# Designing a nanobody against a thioredoxin-like fold protein

The target is a thioredoxin-like fold domain-containing protein from Planctomycetota.

Target sequence: MIIEIFGKQDCKLCESAKKKITHFLQKWDVKGNVQVVFRDMETEEGAAEGDFFDVFEIPSVLLKEDRDSVVARWDGQAPPSDELQRRLCA

Starting nanobody, numbered sequentially along the chain: QVQLQESGGGLVQAGGSLRLSCAGSGRTSELDAWAWFRQAPGKEREFVSSIRRIDGPTVYRDSVKGRFTIARDNAANAVYLQMNSLKPEDTAVYYCAARQLGSLKDYWGQGTQVTVSS

Co-folded model of the target and the binder:
Amino acid sequence: MIIEIFGKQDCKLCESAKKKITHFLQKWDVKGNVQVVFRDMETEEGAAEGDFFDVFEIPSVLLKEDRDSVVARWDGQAPPSDELQRRLCA
Amino acid sequence: QVQLQESGGGLVQAGGSLRLSCAGSGRTSELDAWAWFRQAPGKEREFVSSIRRIDGPTVYRDSVKGRFTIARDNAANAVYLQMNSLKPEDTAVYYCAARQLGSLKDYWGQGTQVTVSS
């Protein structure tokens, strides 16, 4: 599974979301099964991916299965830990 | 439901060209955006180019600007990627993707291999 975090370098909420997600993946011992990727929307490529996935707020967190099917997303916020845990540890 | 199928991949010498095609079938009239992604062995999948059905920029990753061109044929429900001046670092499986605006639903092809040899 892949967690994509769309944000910007100077975004405190985006950094907080990234830290929260990384912490819980370590706590739940699933780090080896889940790749975390940051998409910097200040780059042309990150903006284009955000546009393709309809990212209108940051941070936006997309949970993807292998081969990039979006199975859940949280816009303008980090995922609630119980929701993320149920999807990654079920 | 929408299905996407890529074609046009293959083996090509450095400096050569390939044209990839992505044909859509099913309920393709609801699609609003198309993109090409690629994945090399041992690397994460990366964005290559995107295009929208209605007014919007074509976008390219920096490393392919001036070499790759995305184009759309709305009547044929197809998207193309013209790849010129190919380099060994362009070697990857290329995936076509499409989305309906305002939907969680996204569609992906199975991929087509592009191999660029020296």
């Amino acid at each position: 599974m892949i967690i994509e975090i769309f944000g910007k370098q100077d975004c405190k909420l985006c950094e907080s979301a990234k830290k929260k997600i990384t912490h819980f993946l370590q706590k739940w011992d699933v780090k080896g099964n889940v790749q975390v990727v940051f998409r910097d929307m200040e780059t042309e490529e990150g903006a284009a991916e955000g546009d393709f996935f309809d990212v209108f707020e940051i941070p936006s967190v997309l949970l993807k299965e292998d081969r990039d099917s979006v199975v859940a997303r949280w816009d303008g916020q980090a995922p609630p830990s119980d929701e993320l845990q149920r999807r990654l540890c079920a | 439901q929408v299905q996407l199928q890529e074609s046009g991949g293959g083996l090509v010498q450095a400096g050569g060209s390939l044209r990839l095609s992505c044909a859509g079938s099913g309920r393709t009239s609801e699609l609003d955006a198309w993109a090409w992604f690629r994945q090399a062995p041992g690397k994460e999948r990366e964005f290559v180019s995107s295009i929208r059905r209605i007014d919007g920029p074509t976008v390219y990753r920096d490393s392919v600007k001036g070499r790759f061109t995305i184009a759309r044929d709305n009547a044929a429900n197809a998207v193309y990627l013209q790849m010129n001046s190919l380099k060994p670092e362009d070697t990857a499986v290329y995936y076509c993707a499409a989305r309906q605006l305002g939907s969680l639903k996204d569609y992906w092809g199975q991929g087509t291999q592009v191999t660029v040899s020296s």

All structures and shifts in binding described here are computed predictions, not experimental observations.

## Round 1: Arg52→Glu

Arg52→Glu ranks far lower than the starting nanobody, which remains the working design. This CDR2 arginine forms salt bridges with target Asp51 and Asp54 and hydrogen-bonds to the Asp51 backbone. The variant has no reliable placement on the target, probably because glutamate puts a negative charge beside two carboxylates, turning attraction into repulsion.

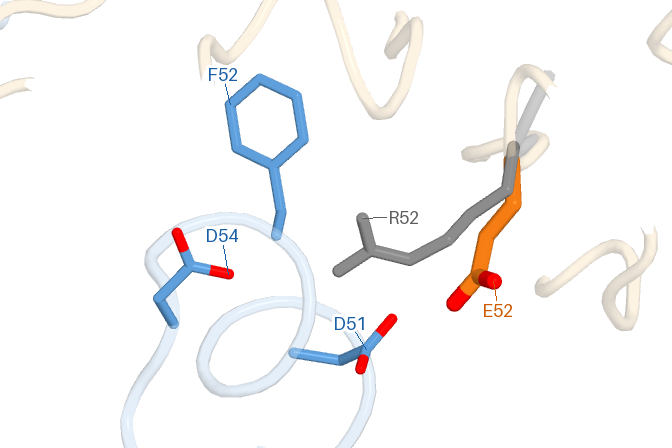
Arg52→Glu is overlaid on the earlier pose near target Asp51, Phe52 and Asp54, with the old side chain gray, the new one orange and target residues blue. Dashes in these pictures mark polar contacts in a single prediction; a bond that most other predictions lack is treated as absent in the text.

## Round 2: Ala35→Ile

With Ala35→Ile in CDR1, the nanobody scores far below the working design. The alanine's methyl group rests against target Phe52, and with isoleucine no convincing complex emerges. A hydrophobic side chain suits an aromatic neighbor, so the likely problem is too little room for a larger, branched one.

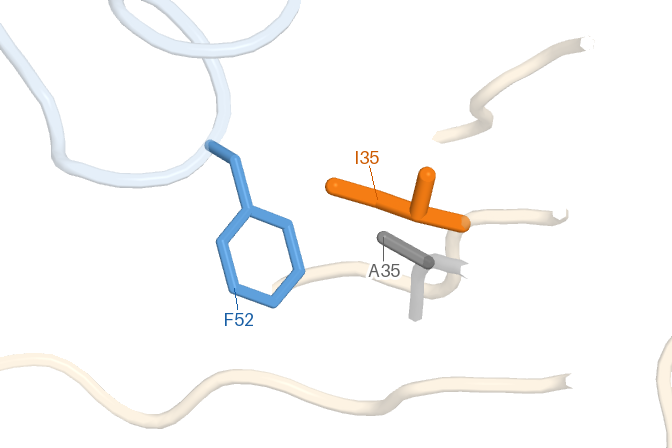
Ala35→Ile is shown with target Phe52.

## Round 3: Ala35→Trp/Gly102→Asp/Ser103→Ala

Ala35→Trp/Gly102→Asp/Ser103→Ala ranks much lower, and its binding geometry is uncertain. Tryptophan asks for even more space beside target Phe52 than isoleucine does. In CDR3, Gly102 and Ser103 only graze target Asp54, though a new aspartate could repel it. Crowding at position 35 fits round 2, but the three effects cannot be separated.

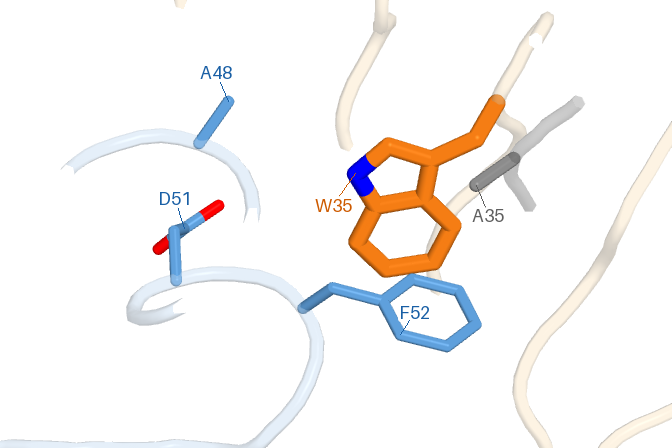
Ala35→Trp appears with target Ala48, Asp51 and Phe52.

## Round 4: Ala33→Tyr/Arg52→Gln/Val59→His/Leu101→Ser

The combination Ala33→Tyr/Arg52→Gln/Val59→His/Leu101→Ser scores far below the working design, with no dependable pose. Neutral glutamine cannot keep the arginine's salt bridges to target Asp51 and Asp54. Rings also arrive where CDR1 Ala33 meets target Phe52 and CDR2 Val59 meets target Ala48, while the CDR3 leucine being replaced only brushes Asp54. Lost charge and added bulk are both plausible causes.

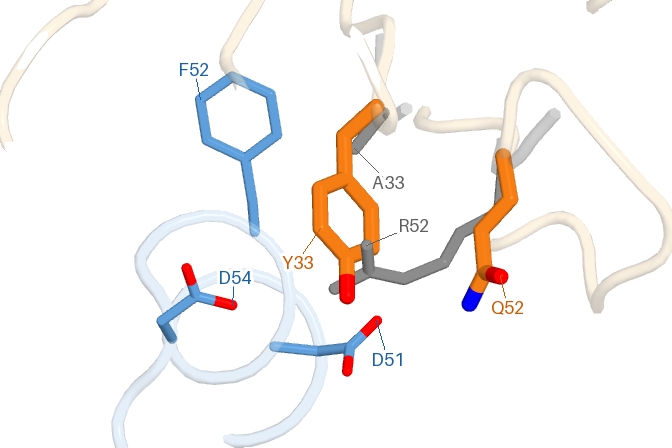
Arg52→Gln and Ala33→Tyr are drawn with target Asp51, Phe52 and Asp54.

## Round 5: Ser103→Tyr

Ser103→Tyr ranks about level with the working design and is not kept. The CDR3 serine hardly reaches target Asp54, and tyrosine finds no lasting partner, which suggests that the position lies outside the tightly packed interface. Elsewhere, binder Gln110 gains a hydrogen bond to target Arg67, without evident benefit.

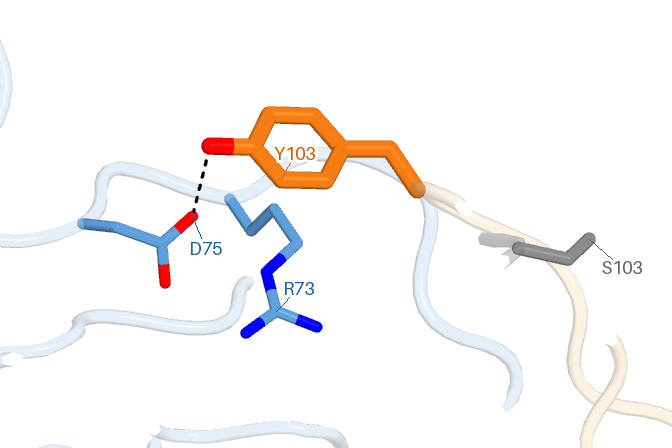
Ser103→Tyr is shown with target Arg73 and Asp75.

## Round 6: Ala33→Trp/Leu101→Ile/Ser103→Arg

Together, Ala33→Trp/Leu101→Ile/Ser103→Arg rank far lower, and the variant cannot be placed with confidence. The two original CDR3 residues merely skim target Asp54, whereas Ala33 lies directly against target Phe52. As in round 4, a large aromatic at position 33 may crowd that ring, although neither round tests it alone.

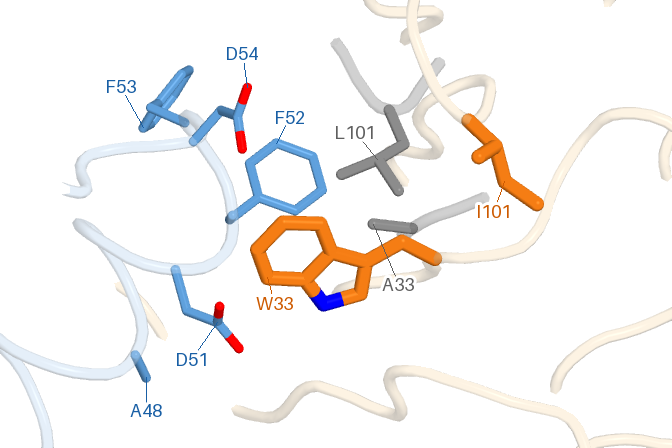
Ala33→Trp and Leu101→Ile appear with target Ala48 and Asp51 through Asp54.

## Round 7: Leu104→Ile

Leu104→Ile leaves the ranking essentially unchanged, so leucine stays. This CDR3 residue lies against target Arg73, and isoleucine extends the contact to Val70 and Ala72 on the same strand. Either aliphatic shape seems adequate, and touching more residues brings no clear gain in predicted binding.

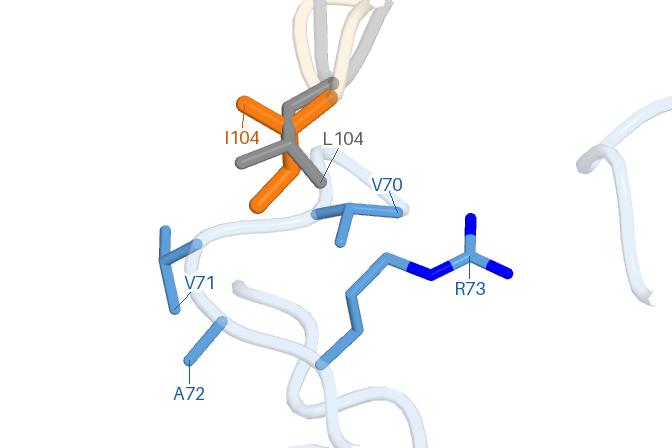
Leu104→Ile is drawn beside target Val70, Val71, Ala72 and Arg73.

## Round 8: Ala98→Asp/Leu104→Ile/Asp106→Thr

The CDR3 changes Ala98→Asp/Leu104→Ile/Asp106→Thr score below the working design. Ile104 again lies along the target strand. Position 106 trades a hydrogen bond to the backbone of target Val70 for contact with target Phe52. Asp98 lacks the alanine's faint contact with that ring, and binder Arg99 loses its packing against target Phe53, though a few contacts form elsewhere.

Since Leu104→Ile is neutral alone, suspicion falls on the other two changes, perhaps on an unpaired Asp98 charge near a nonpolar patch.

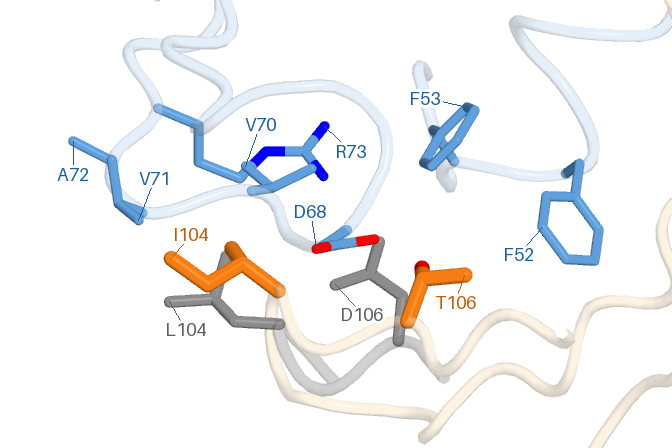
Leu104→Ile and Asp106→Thr are shown with target Phe52, Phe53, Asp68 and Val70 through Arg73.

## Round 9: Ser50→Arg/Val59→Thr/Ala98→Trp/Asp106→Ile

With Ser50→Arg/Val59→Thr/Ala98→Trp/Asp106→Ile, the design ranks far lower and yields no trustworthy complex. In the working design, CDR2 Ser50 has no stable target contact, Val59 meets target Ala48, Ala98 grazes target Phe52, and Asp106 bonds to the target backbone. Arginine and tryptophan may be too large for the sites they inherit, but there are no reliable new contacts to confirm this.

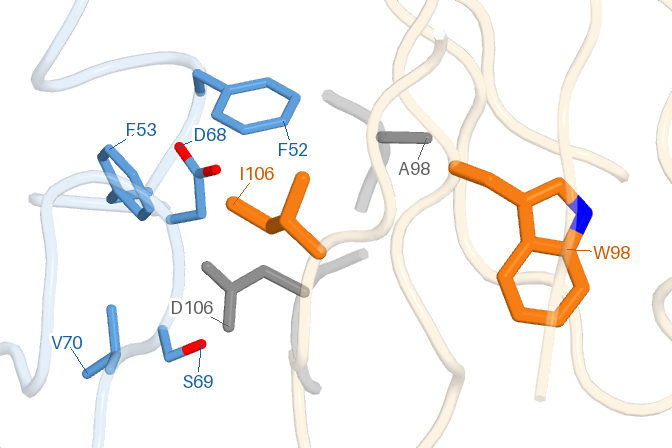
Asp106→Ile and Ala98→Trp appear with target Phe52, Phe53, Asp68, Ser69 and Val70.

## Round 10: Ala33→Ile/Ser103→Glu/Asp106→Val

Ala33→Ile/Ser103→Glu/Asp106→Val scores above the starting nanobody and becomes the working design. Ile33 keeps the contact with target Phe52, and Val106 joins it on that ring, giving up the aspartate's hydrogen bond to target Val70. Glu103 has no persistent partner.

Elsewhere, binder Leu101 settles against target Asp54, while the losses include the hydrogen bond from binder Arg52 to the target Asp51 backbone. A better hydrophobic enclosure of Phe52 could outweigh those losses, but the credit belongs to the three changes together.

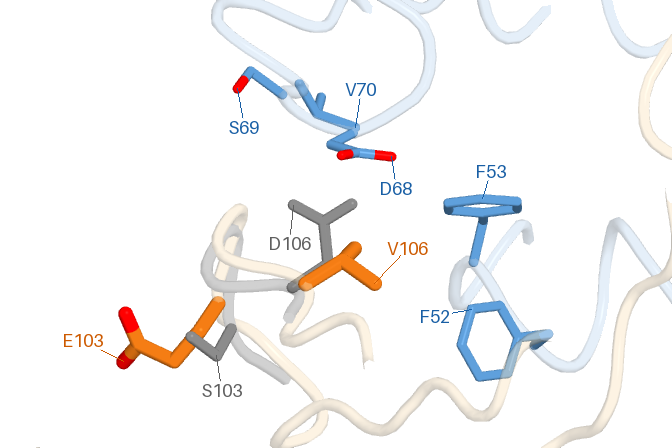
Asp106→Val and Ser103→Glu are drawn with target Phe52, Phe53, Asp68, Ser69 and Val70.

## Round 11: Pro57→Arg

Pro57→Arg ranks higher than the new working design and is carried forward. The CDR2 proline makes no sustained contact, whereas arginine reaches target Asp51 to form a salt bridge. Binder Arg52 also regains its hydrogen bond to the Asp51 backbone. This change is isolated, and its benefit most likely comes from adding positive charge at an acidic patch.

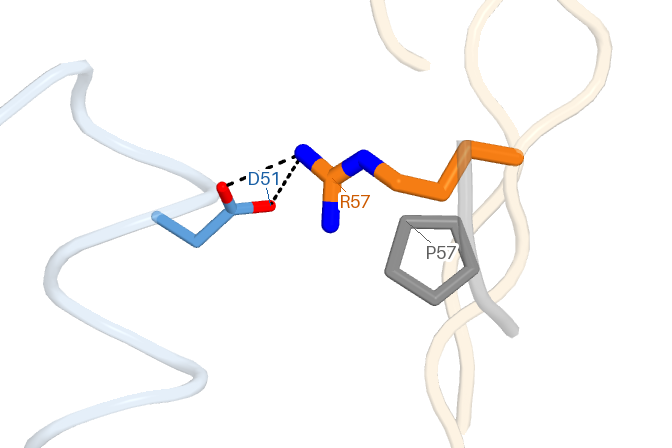
Pro57→Arg is shown with target Asp51.

## Round 12: Glu30→Ser/Arg53→Leu/Leu101→Thr

After Glu30→Ser/Arg53→Leu/Leu101→Thr, the ranking is about the same, and the working design stands. Neither CDR1 position 30 nor CDR2 position 53 engages the target steadily, before or after. The shorter Thr101 keeps only a trace of the leucine's contact with target Asp54, suggesting that this packing contributes little.

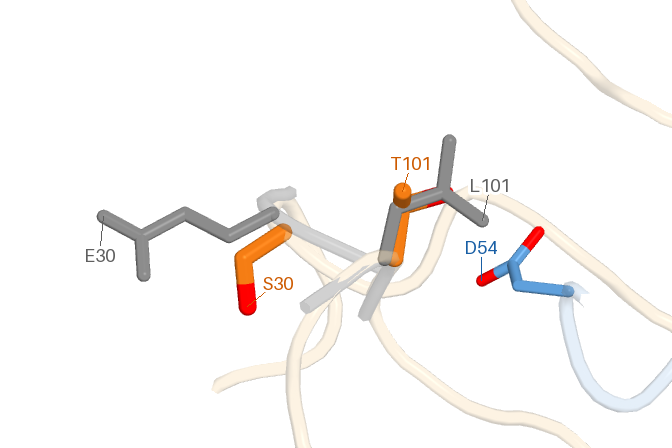
Leu101→Thr and Glu30→Ser appear with target Asp54.

## Round 13: Arg99→Phe/Leu101→Ile/Leu104→Trp

Arg99→Phe/Leu101→Ile/Leu104→Trp, all in CDR3, scores far below the working design. Phe99 still lies against target Phe52 and Phe53, but its ring cannot supply the arginine's hydrogen bond to the Phe52 backbone. Ile101 stays on target Asp54, and Trp104 adds target Val70 to the existing contacts with Ala72 and Arg73.

The nanobody also shifts, and its framework loses polar links: Gln39 to target Arg67, Glu44 to target Arg39, and Trp108 to the backbone of target Asp68. Losing the arginine anchor, wedging in a tryptophan, or both could drive that movement.

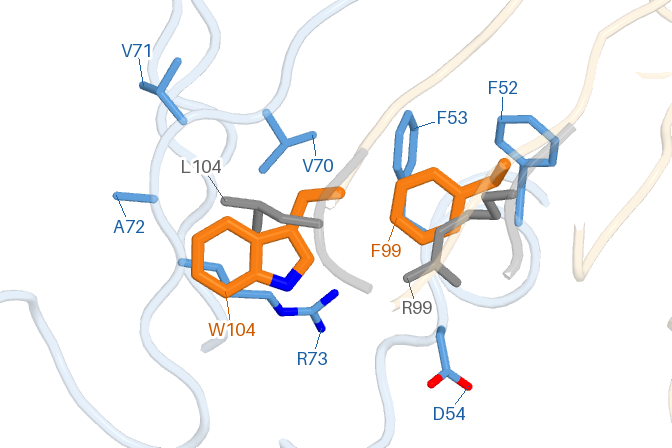
Leu104→Trp and Arg99→Phe are drawn with target Phe52 through Asp54 and Val70 through Arg73.

## Round 14: Arg53→Leu/Asp55→Asn/Leu101→Thr/Lys105→Pro

The set Arg53→Leu/Asp55→Asn/Leu101→Thr/Lys105→Pro ranks higher, and all four changes enter the working design. Positions 53 and 55 in CDR2 and 105 in CDR3 have no stable target contact in either version, and Thr101 largely withdraws from target Asp54. The one new interaction is a salt bridge from framework Arg61 to target Glu44.

Direct contacts do not explain the gain. Arg53→Leu and Leu101→Thr also occur in the neutral round 12, which points tentatively to the other two. Asn55 removes a negative charge from a loop that approaches an acidic surface, and Pro105 may stiffen CDR3.

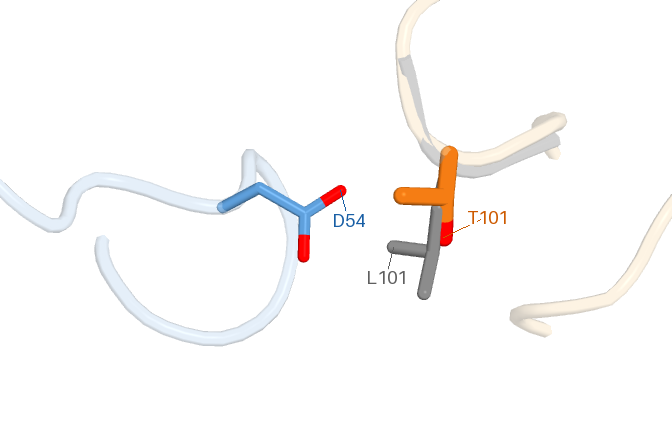
Leu101→Thr is shown with target Asp54.

## Round 15: Arg52→Ser/Ala97→Asn/Ala98→Thr

With Arg52→Ser/Ala97→Asn/Ala98→Thr, the nanobody scores far below the working design and has no well-defined placement. Serine has neither the reach nor the charge to bridge target Asp51 and Asp54. The two CDR3 alanines sit at the fringe of target Phe52, where larger polar groups may fit poorly. The result agrees with the other Arg52 replacements without isolating that change.

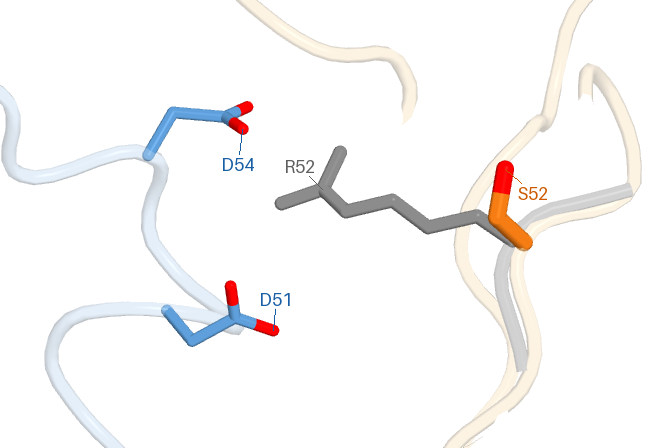
Arg52→Ser is overlaid on the earlier pose beside target Asp51 and Asp54.

## Round 16: Asn55→Asp/Thr101→Leu/Pro105→Lys/Val106→Asp

Asn55→Asp/Thr101→Leu/Pro105→Lys/Val106→Asp, which restores four starting residues, ranks much lower and is dropped. Asp106 recovers its hydrogen bond to the target Val70 backbone but forfeits the valine's packing against target Phe52 and Phe53. Leu101 returns to target Asp54, while positions 55 and 105 still lack steady partners.

Despite some gains in the framework, binder Arg52 loses its bridge to target Asp54 and its bond to the Asp51 backbone, and binder Arg61 loses target Glu44. Together with round 10, this suggests that valine suits position 106 better than aspartate, although the other reversions may share the cost.

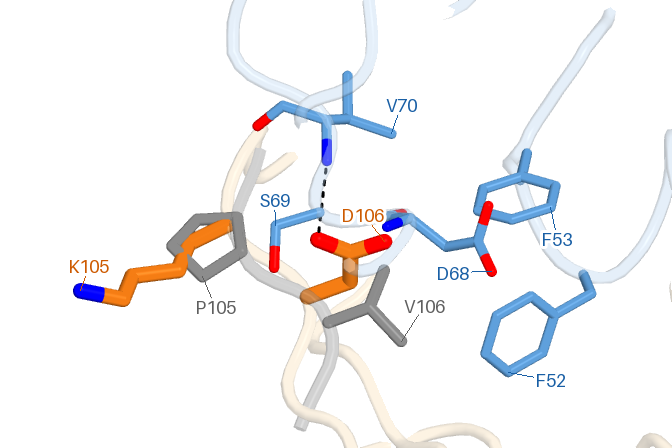
Val106→Asp and Pro105→Lys appear with target Phe52, Phe53, Asp68, Ser69 and Val70.

## The final design

The best design comes from round 14 and carries Ala33→Ile/Arg53→Leu/Asp55→Asn/Pro57→Arg/Leu101→Thr/Ser103→Glu/Lys105→Pro/Asp106→Val. It ranks far higher than the starting nanobody, and its interface is predicted with confidence.

Final sequence: QVQLQESGGGLVQAGGSLRLSCAGSGRTSELDIWAWFRQAPGKEREFVSSIRLINGRTVYRDSVKGRFTIARDNAANAVYLQMNSLKPEDTAVYYCAARQTGELPVYWGQGTQVTVSS

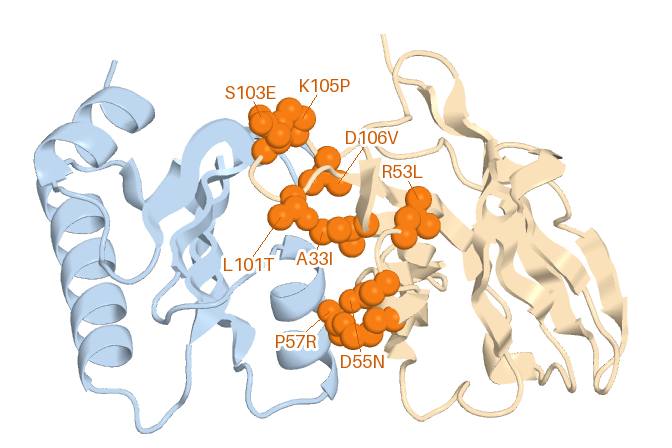
The final complex shows the target in pale blue and the binder in pale orange, with side chains that differ from the start as orange spheres.

## What this target wants from a binder

The predictions favor a snug hydrophobic pocket around target Phe52, built from binder Ile33, Ala35, Phe37 and Val106. Alanine is preferred at position 35, while the aliphatic residues at 33 and 106 are supported only in combination. Binder Arg99 adds both packing and a hydrogen bond to the target backbone, and either leucine or isoleucine at 104 covers the strand near target Arg73.

They also favor positive charge facing the target's acids: binder Arg52 at Asp51 and Asp54, binder Arg57 at Asp51, and binder Arg61 at Glu44 and Glu45. The binder's Asn55 and Pro105 may help indirectly.

The clearest predicted liabilities in the binder are charge reversal at 52 and extra bulk at 35. Combined changes also argue, less firmly, against neutral residues at 52, large aromatics at 33, larger side chains at 97 and 98, a return to aspartate at 106, and pairing Phe99 with Trp104.